# Designing a nanobody against a MORN repeat protein

Target, a MORN repeat-containing protein from Liquorilactobacillus sucicola (possibly one domain of it): MYDGRVVKNKFDGHGRLQLANHDRYVGHFAKGKFSGQGTFRSHEKWQYSGQFKEGAPDGSGVLTTADHHEYHGVFKKGVLLHAD

Starting nanobody (VHH): QVQLVESGGGSVQAGGSLRLSCVASGDIDSIYLMGWFRQAPGKEREGVAALLRDDDTTYYADSVKGRFTVSLDNAKNTVYLQMNSLKPEDTALYYCAAPSSPFTVALRAEFYKYWGQGTQVTVSA

Co-folded model of the target and the binder:
């Protein structure tokens, strides 16, 4: 389920997406992909809040695990390699 | 499914070197990150090194920086861990691992789904 603007049949601008497995994203979209600032909440209770590029965490952000530990830093293609 | 197989473990004297290998097979196109972990008796499994397959970005635990080098041979789907200047405290069962989650922290085992059987490294004083 998607709630937000559609441009050329793709999610664009600020929106909210819930996937069939109950993962959720709230934030910016560009060309149908997570982009810019957003928050992804997993049905497995972890979440990421921060910058996205091309559908993945890329830039500054915070990954919070299901046991409530926070990992801050700069992500690249979904991976935090060096925590601040 | 992904299968990981480690090799190259053994016994060496302190100051020595070993090179571990991890061969990946199966649905390997989905693997974007490869990690090395180790577990000594009575201790929790700890991250050692990781490599991002797309651009070979690497990360190392502070305890191994300058001594260990992780590298990748994409043609053989093999990641290596070159371990130099080995110390007795490096003694552990070493595992190769890969995540299934799209978002991870490189050296946190809880984000890794696929694991090898491990290869023993023993460093005597």
């Amino acid at each position: 389920m998607y709630d937000g603007r559609v441009v050329k049949n793709k999610f664009d601008g600020h929106g909210r997406l819930q996937l069939a497995n109950h993962d959720r994203y709230v934030g910016h979209f560009a060309k149908g992909k997570f982009s810019g600032q957003g928050t992804f909440r997993s049905h497995e209770k972890w979440q990421y809040s921060g910058q996205f590029k091309e559908g993945a965490p890329d830039g500054s952000g915070v990954l919070t695990t299901a046991d409530h530990h926070e990992y801050h830093g700069v992500f690249k293609k979904g991976v935090l390699l060096h925590a601040d | 499914q992904v299968q990981l197989v480690e090799s190259g473990g053994g016994s060496v004297q302190a100051g020595g070197s070993l090179r571990l290998s991890c061969v990946a097979s199966g649905d390997i196109d989905s693997i974007y990150l490869m990690g090395w972990f180790r577990q000594a008796p009575g201790k929790e499994r700890e991250g050692v090194a990781a490599l991002l397959r797309d651009d070979d970005t690497t990360y190392y635990a502070d305890s191994v920086k300058g001594r260990f080098t992780v590298s990748l041979d994409n043609a053989k789907n093999t990641v290596y861990l070159q371990m130099n200047s080995l110390k007795p405290e490096d003694t552990a069962l070493y595992y190769c691992a890969a995540p299934s989650s799209p978002f991870t922290v490189a050296l946190r085992a809880e984000f890794y789904k696929y694991w090898g059987q491990g290869t023993q490294v023993t460093v005597s004083a």

The target site combined strand residues, including Phe40, Trp46, Tyr48, Phe52, Leu63, Thr65, His69 and Tyr71, with loop residues, including Pro57, Asp67 and the stretch from Phe75 to His82. Numbering is sequential along each chain rather than by an antibody scheme.

All structures and effects on binding here are a prediction model's presumably reasonable estimates, and none was measured. Each design was made from, and compared with, the best one so far, called the parent. The first parent, the starting nanobody, could not be placed reliably on the target.

## 1. Thr104Gln and Ala106Ile

With Thr104Gln and Ala106Ile in CDR3, the design ranked lower. Both side chains grew, but neither parent nor design docked convincingly, so contacts could not explain the result. The pair was dropped.

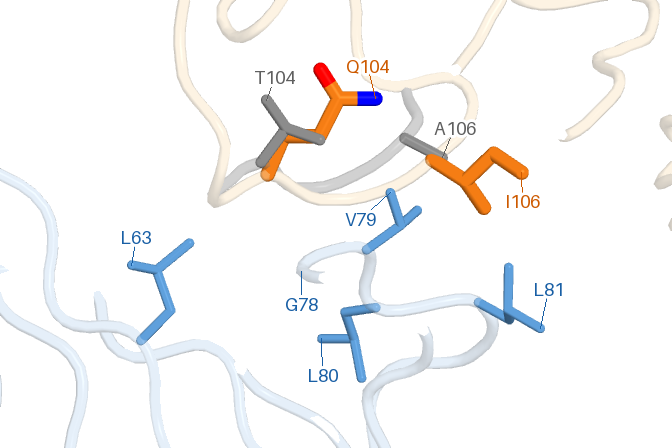
Thr104Gln and Ala106Ile near target Leu63 and Gly78 to Leu81, with old side chains in gray, new ones in orange and target residues in blue. In every panel, a dashed line is a polar contact in that particular model; the discussion ignores those that don't recur across predictions.

## 2. Leu52Val

Leu52Val, in CDR2, decreased predicted affinity. It shortened a hydrophobic side chain, but the binding mode stayed too uncertain to say why that mattered. Leucine was retained.

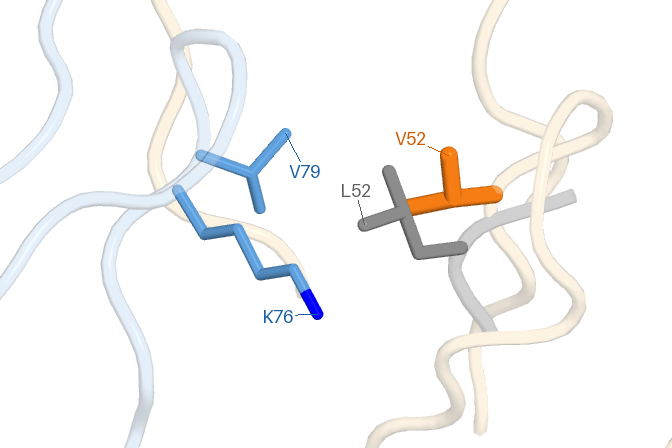
Leu52Val with target Lys76 and Val79.

## 3. Phe103Gly and Thr104Trp

Combining Phe103Gly and Thr104Trp in CDR3 gave a lower-ranking design. One aromatic ring was removed and a larger one added next door. The placement remained unresolved, neither change could be blamed alone, and both were discarded.

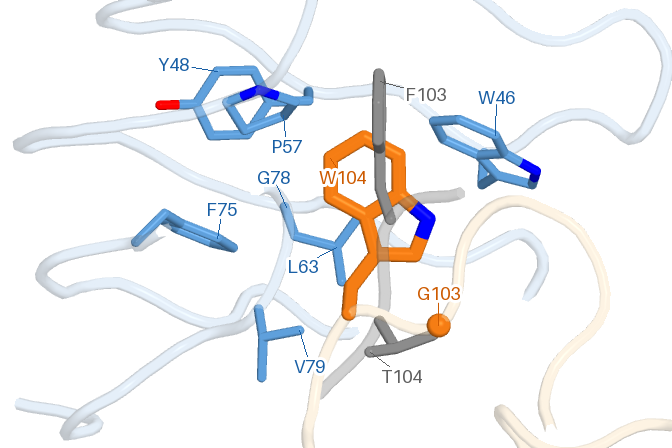
Phe103Gly and Thr104Trp with target Trp46, Tyr48, Pro57, Leu63, Phe75, Gly78 and Val79.

## 4. Leu33Val and Asp55Tyr

Leu33Val in CDR1 and Asp55Tyr in CDR2 together left the ranking essentially unchanged. Trimming a leucine and trading a negative charge for a ring still produced no trustworthy complex, and the parent stood.

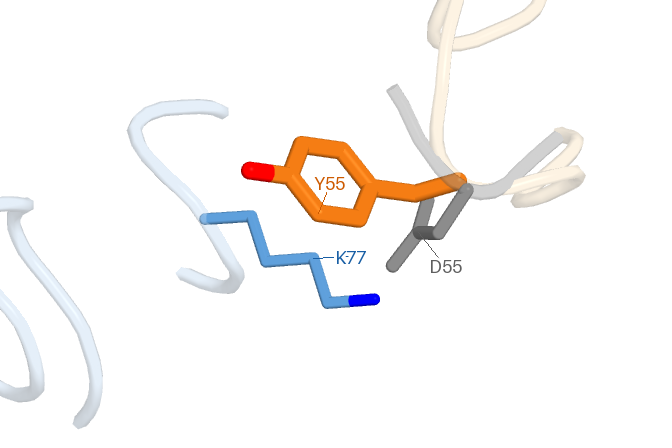
Asp55Tyr with target Lys77, the old binder laid onto the new pose.

## 5. Ser101Arg

Predicted affinity increased with Ser101Arg in CDR3. The nanobody now took up a defined position, with Arg101 resting against target Trp46. Arginine's long chain and flat, charged tip suit an indole ring and reach much farther than serine, which may have helped anchor the loop. This design became the parent.

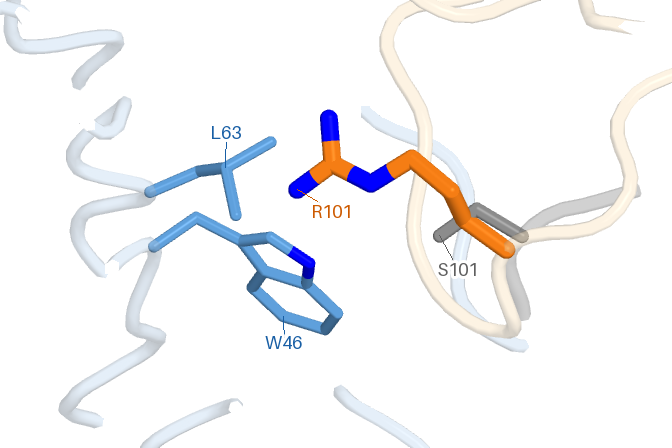
Ser101Arg with target Trp46 and Leu63.

## 6. Thr104Lys

The CDR3 change Thr104Lys ranked lower and was not kept. In the parent, Thr104 made backbone-to-backbone hydrogen bonds with target Gly78 and Leu80; with lysine, the docking became uncertain. Threonine branches at its beta carbon and favors an extended backbone, so a long, flexible, charged replacement may have supported that pairing less well.

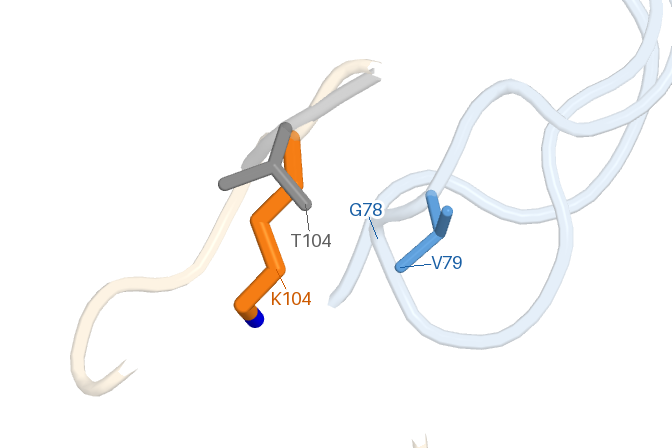
Thr104Lys with target Gly78 and Val79.

## 7. Phe111Arg

Phe111Arg, late in CDR3, decreased predicted affinity. The phenyl ring had lain against target Leu63 and Thr65, whereas the arginine design had no dependable placement. A charged group was probably a poor cover for this largely nonpolar patch. Phe111 stayed.

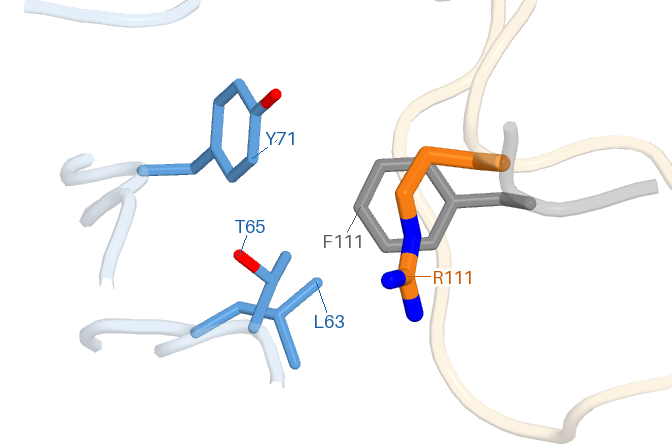
Phe111Arg with target Leu63, Thr65 and Tyr71.

## 8. Ala106Ile

Made alone in CDR3, Ala106Ile ranked below the parent and was set aside. The backbone of Ala106 had hydrogen-bonded to that of target Leu80, but with isoleucine the model no longer settled on a complex. Isoleucine has the same backbone groups, so its bulk may have obstructed the close approach of the two chains.

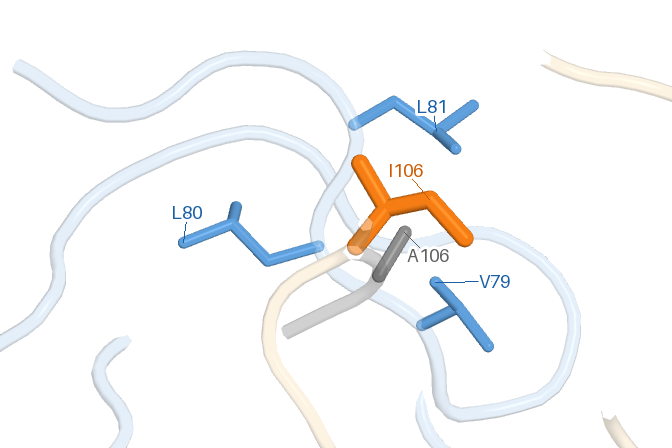
Ala106Ile with target Val79, Leu80 and Leu81.

## 9. Phe103Asp

Predicted affinity decreased sharply with Phe103Asp in CDR3. Phe103 had nestled among target Phe40, Trp46, Tyr48, Phe52 and Pro57, and without it the binding mode was undefined. Aspartate probably left this aromatic pocket underfilled while bringing a charge that is costly to shield from water. The change was rejected.

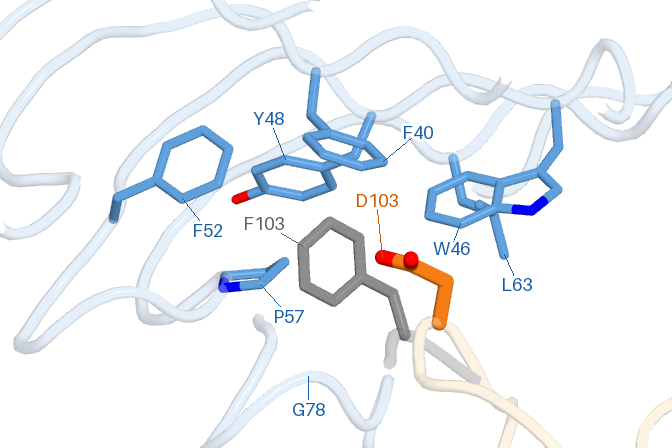
Phe103Asp with target Phe40, Trp46, Tyr48, Phe52 and Pro57.

## 10. Val105Pro

The design carrying Val105Pro in CDR3 ranked far lower. Valine had touched target Tyr71 and Leu80, while the proline design could not be positioned with confidence. Proline restricts the backbone and lacks an amide hydrogen, so it plausibly distorted the segment between the hydrogen-bonded binder residues 104 and 106. Valine remained.

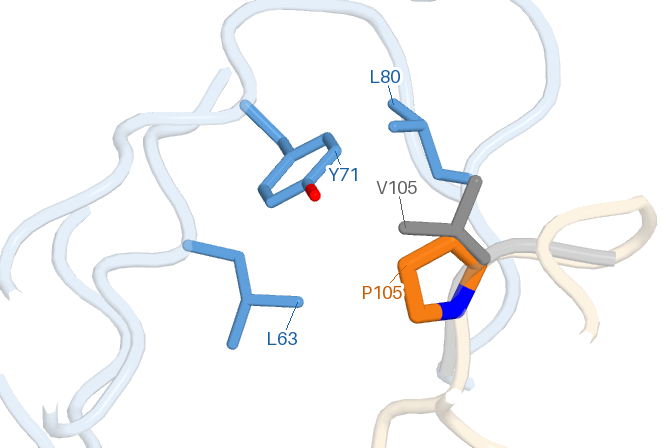
Val105Pro with target Leu63, Tyr71 and Leu80.

## 11. Phe103Arg

Phe103Arg in CDR3 caused a large decrease in predicted affinity and was discarded. The ring's contacts with target Phe40, Trp46, Tyr48, Phe52 and Pro57 gave way to an unreliable docking. Arginine is long enough to reach into a pocket, so this result and the aspartate one suggested a need for an uncharged ring.

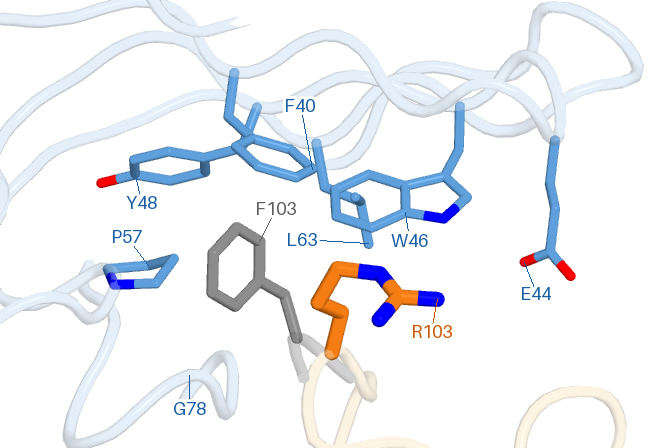
Phe103Arg with target Phe40, Glu44, Trp46, Tyr48 and Pro57.

## 12. Thr104Val

Thr104Val in CDR3 ranked higher and was carried forward. Valine preserved the backbone hydrogen bonds to target Gly78 and Leu80 and added packing against Val79. It has threonine's branched shape with a methyl in place of the hydroxyl, which likely suited that nonpolar neighbor. The gain came although binder Tyr32 lost contact with Val79, and binder Asp54 with target Lys77.

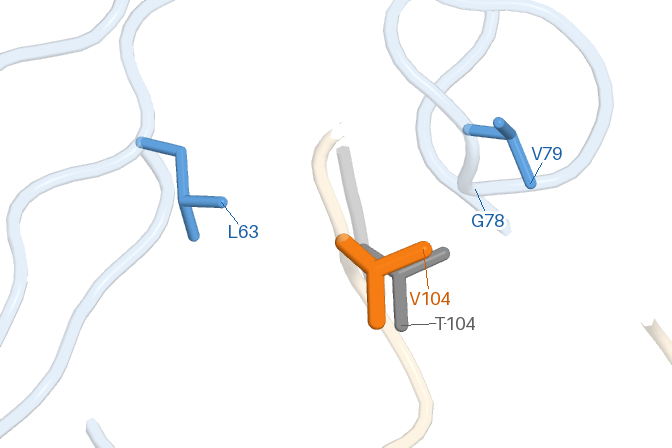
Thr104Val with target Leu63, Gly78 and Val79.

## 13. Arg108Glu

Reversing a CDR3 charge with Arg108Glu increased predicted affinity. Arginine had hydrogen-bonded to target Tyr71, whereas glutamate simply leaned against it. Binder Glu110 also came close to the like-charged target Asp67. These contacts did not explain the improvement, but the design became the parent.

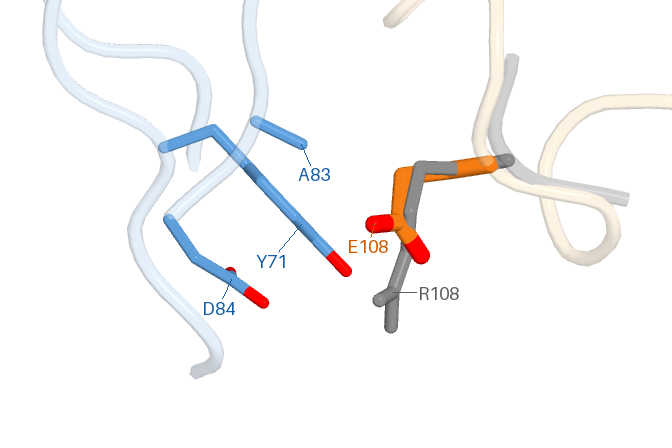
Arg108Glu with target Tyr71, Ala83 and Asp84.

## 14. Ser100Asn

Ser100Asn in CDR3 made no appreciable difference to the ranking. Neither small polar residue held a lasting contact with the target, consistent with a position outside the interface. Serine was left in place.

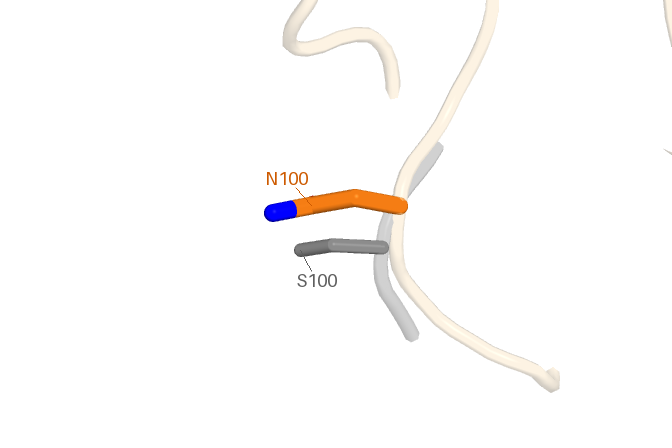
Ser100Asn, with no target residue close enough to be drawn.

## 15. Leu52Arg

With Leu52Arg in CDR2, the design ranked higher and replaced the parent. Leucine had only grazed target Lys76, Lys77 and Val79. Arginine lay along Lys77 and hydrogen-bonded to its backbone, a reach that may have outweighed the nearness of two positive charges. Elsewhere, binder Glu110 gained a hydrogen bond to target His69, while binder Leu33 lost its contact with Val79 and binder Thr57 its hydrogen bond to Lys76.

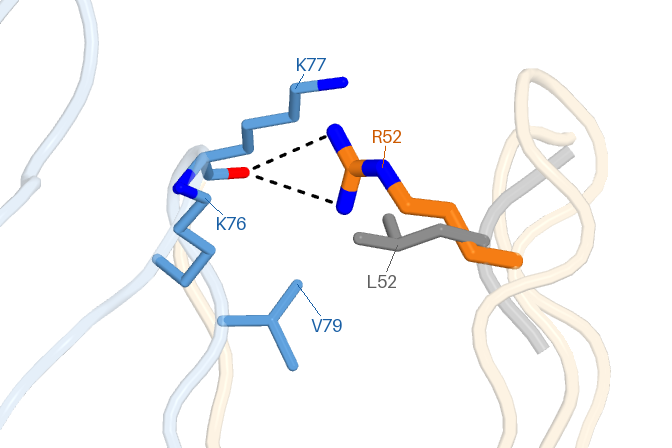
Leu52Arg with target Lys76, Lys77 and Val79.

## 16. Pro99Val and Phe103Tyr

Pro99Val and Phe103Tyr, both in CDR3, together increased predicted affinity and were kept. Neither proline nor valine at 99 engaged the target consistently. Tyr103 retained the contacts with target Phe40, Trp46, Phe52 and Pro57, added Tyr48, which this parent's Phe103 had not engaged, and formed a backbone hydrogen bond with Gly78.

Binder Pro102 shifted from target Trp46 to Gly78, and binder Tyr32 gained a hydrogen bond to the Lys77 backbone as Arg52 lost its own. Tyrosine may have seated the loop better, or removing proline may have relaxed it; the two effects could not be separated.

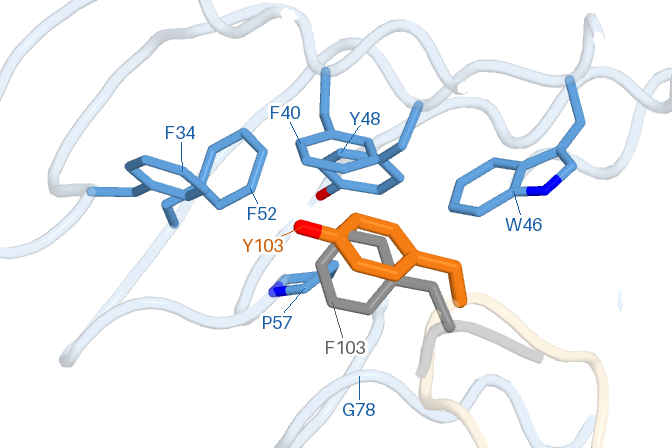
Phe103Tyr with target Phe34, Phe40, Trp46, Tyr48, Phe52, Pro57 and Gly78.

## The resulting nanobody

The best design overall carried Leu52Arg, Pro99Val, Ser101Arg, Phe103Tyr, Thr104Val and Arg108Glu. It ranked far higher than the start and had a confidently predicted interface.

Final sequence: QVQLVESGGGSVQAGGSLRLSCVASGDIDSIYLMGWFRQAPGKEREGVAALRRDDDTTYYADSVKGRFTVSLDNAKNTVYLQMNSLKPEDTALYYCAAVSRPYVVALEAEFYKYWGQGTQVTVSA

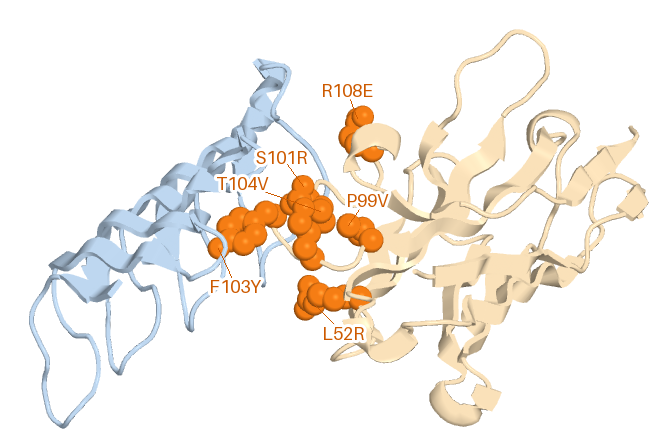
The final complex, with the target in pale blue, the binder in pale orange and side chains that differ from the start as orange spheres.

## What the target wanted from a binder

The predictions favored an interface carried by CDR3, with an aromatic ring at binder position 103 in the pocket of target Phe40, Trp46, Tyr48, Phe52 and Pro57, and arginine at 101 against Trp46. Binder residues 103, 104 and 106 paired their backbones with target Gly78 and Leu80. This stretch did best with valine at 104 beside Val79, valine at 105 against Tyr71 and Leu80, and a small alanine at 106. Phe111 covered target Leu63, Thr65 and Tyr71.

Around this core, the predictions preferred glutamate at 108 and arginine at 52, although the latter's backbone hydrogen bond did not persist. Binder Asp55 formed a salt bridge with target Lys77, Tyr32 and Tyr59 touched Val79, Leu107 met Leu81, and Glu110 hydrogen-bonded to His69 and Tyr71, though none of these residues was varied alone.

The predictions argued most strongly against a charge of either sign at 103 and proline at 105. They also disfavored lysine at 104, a bulky isoleucine at 106 and arginine in place of the ring at 111.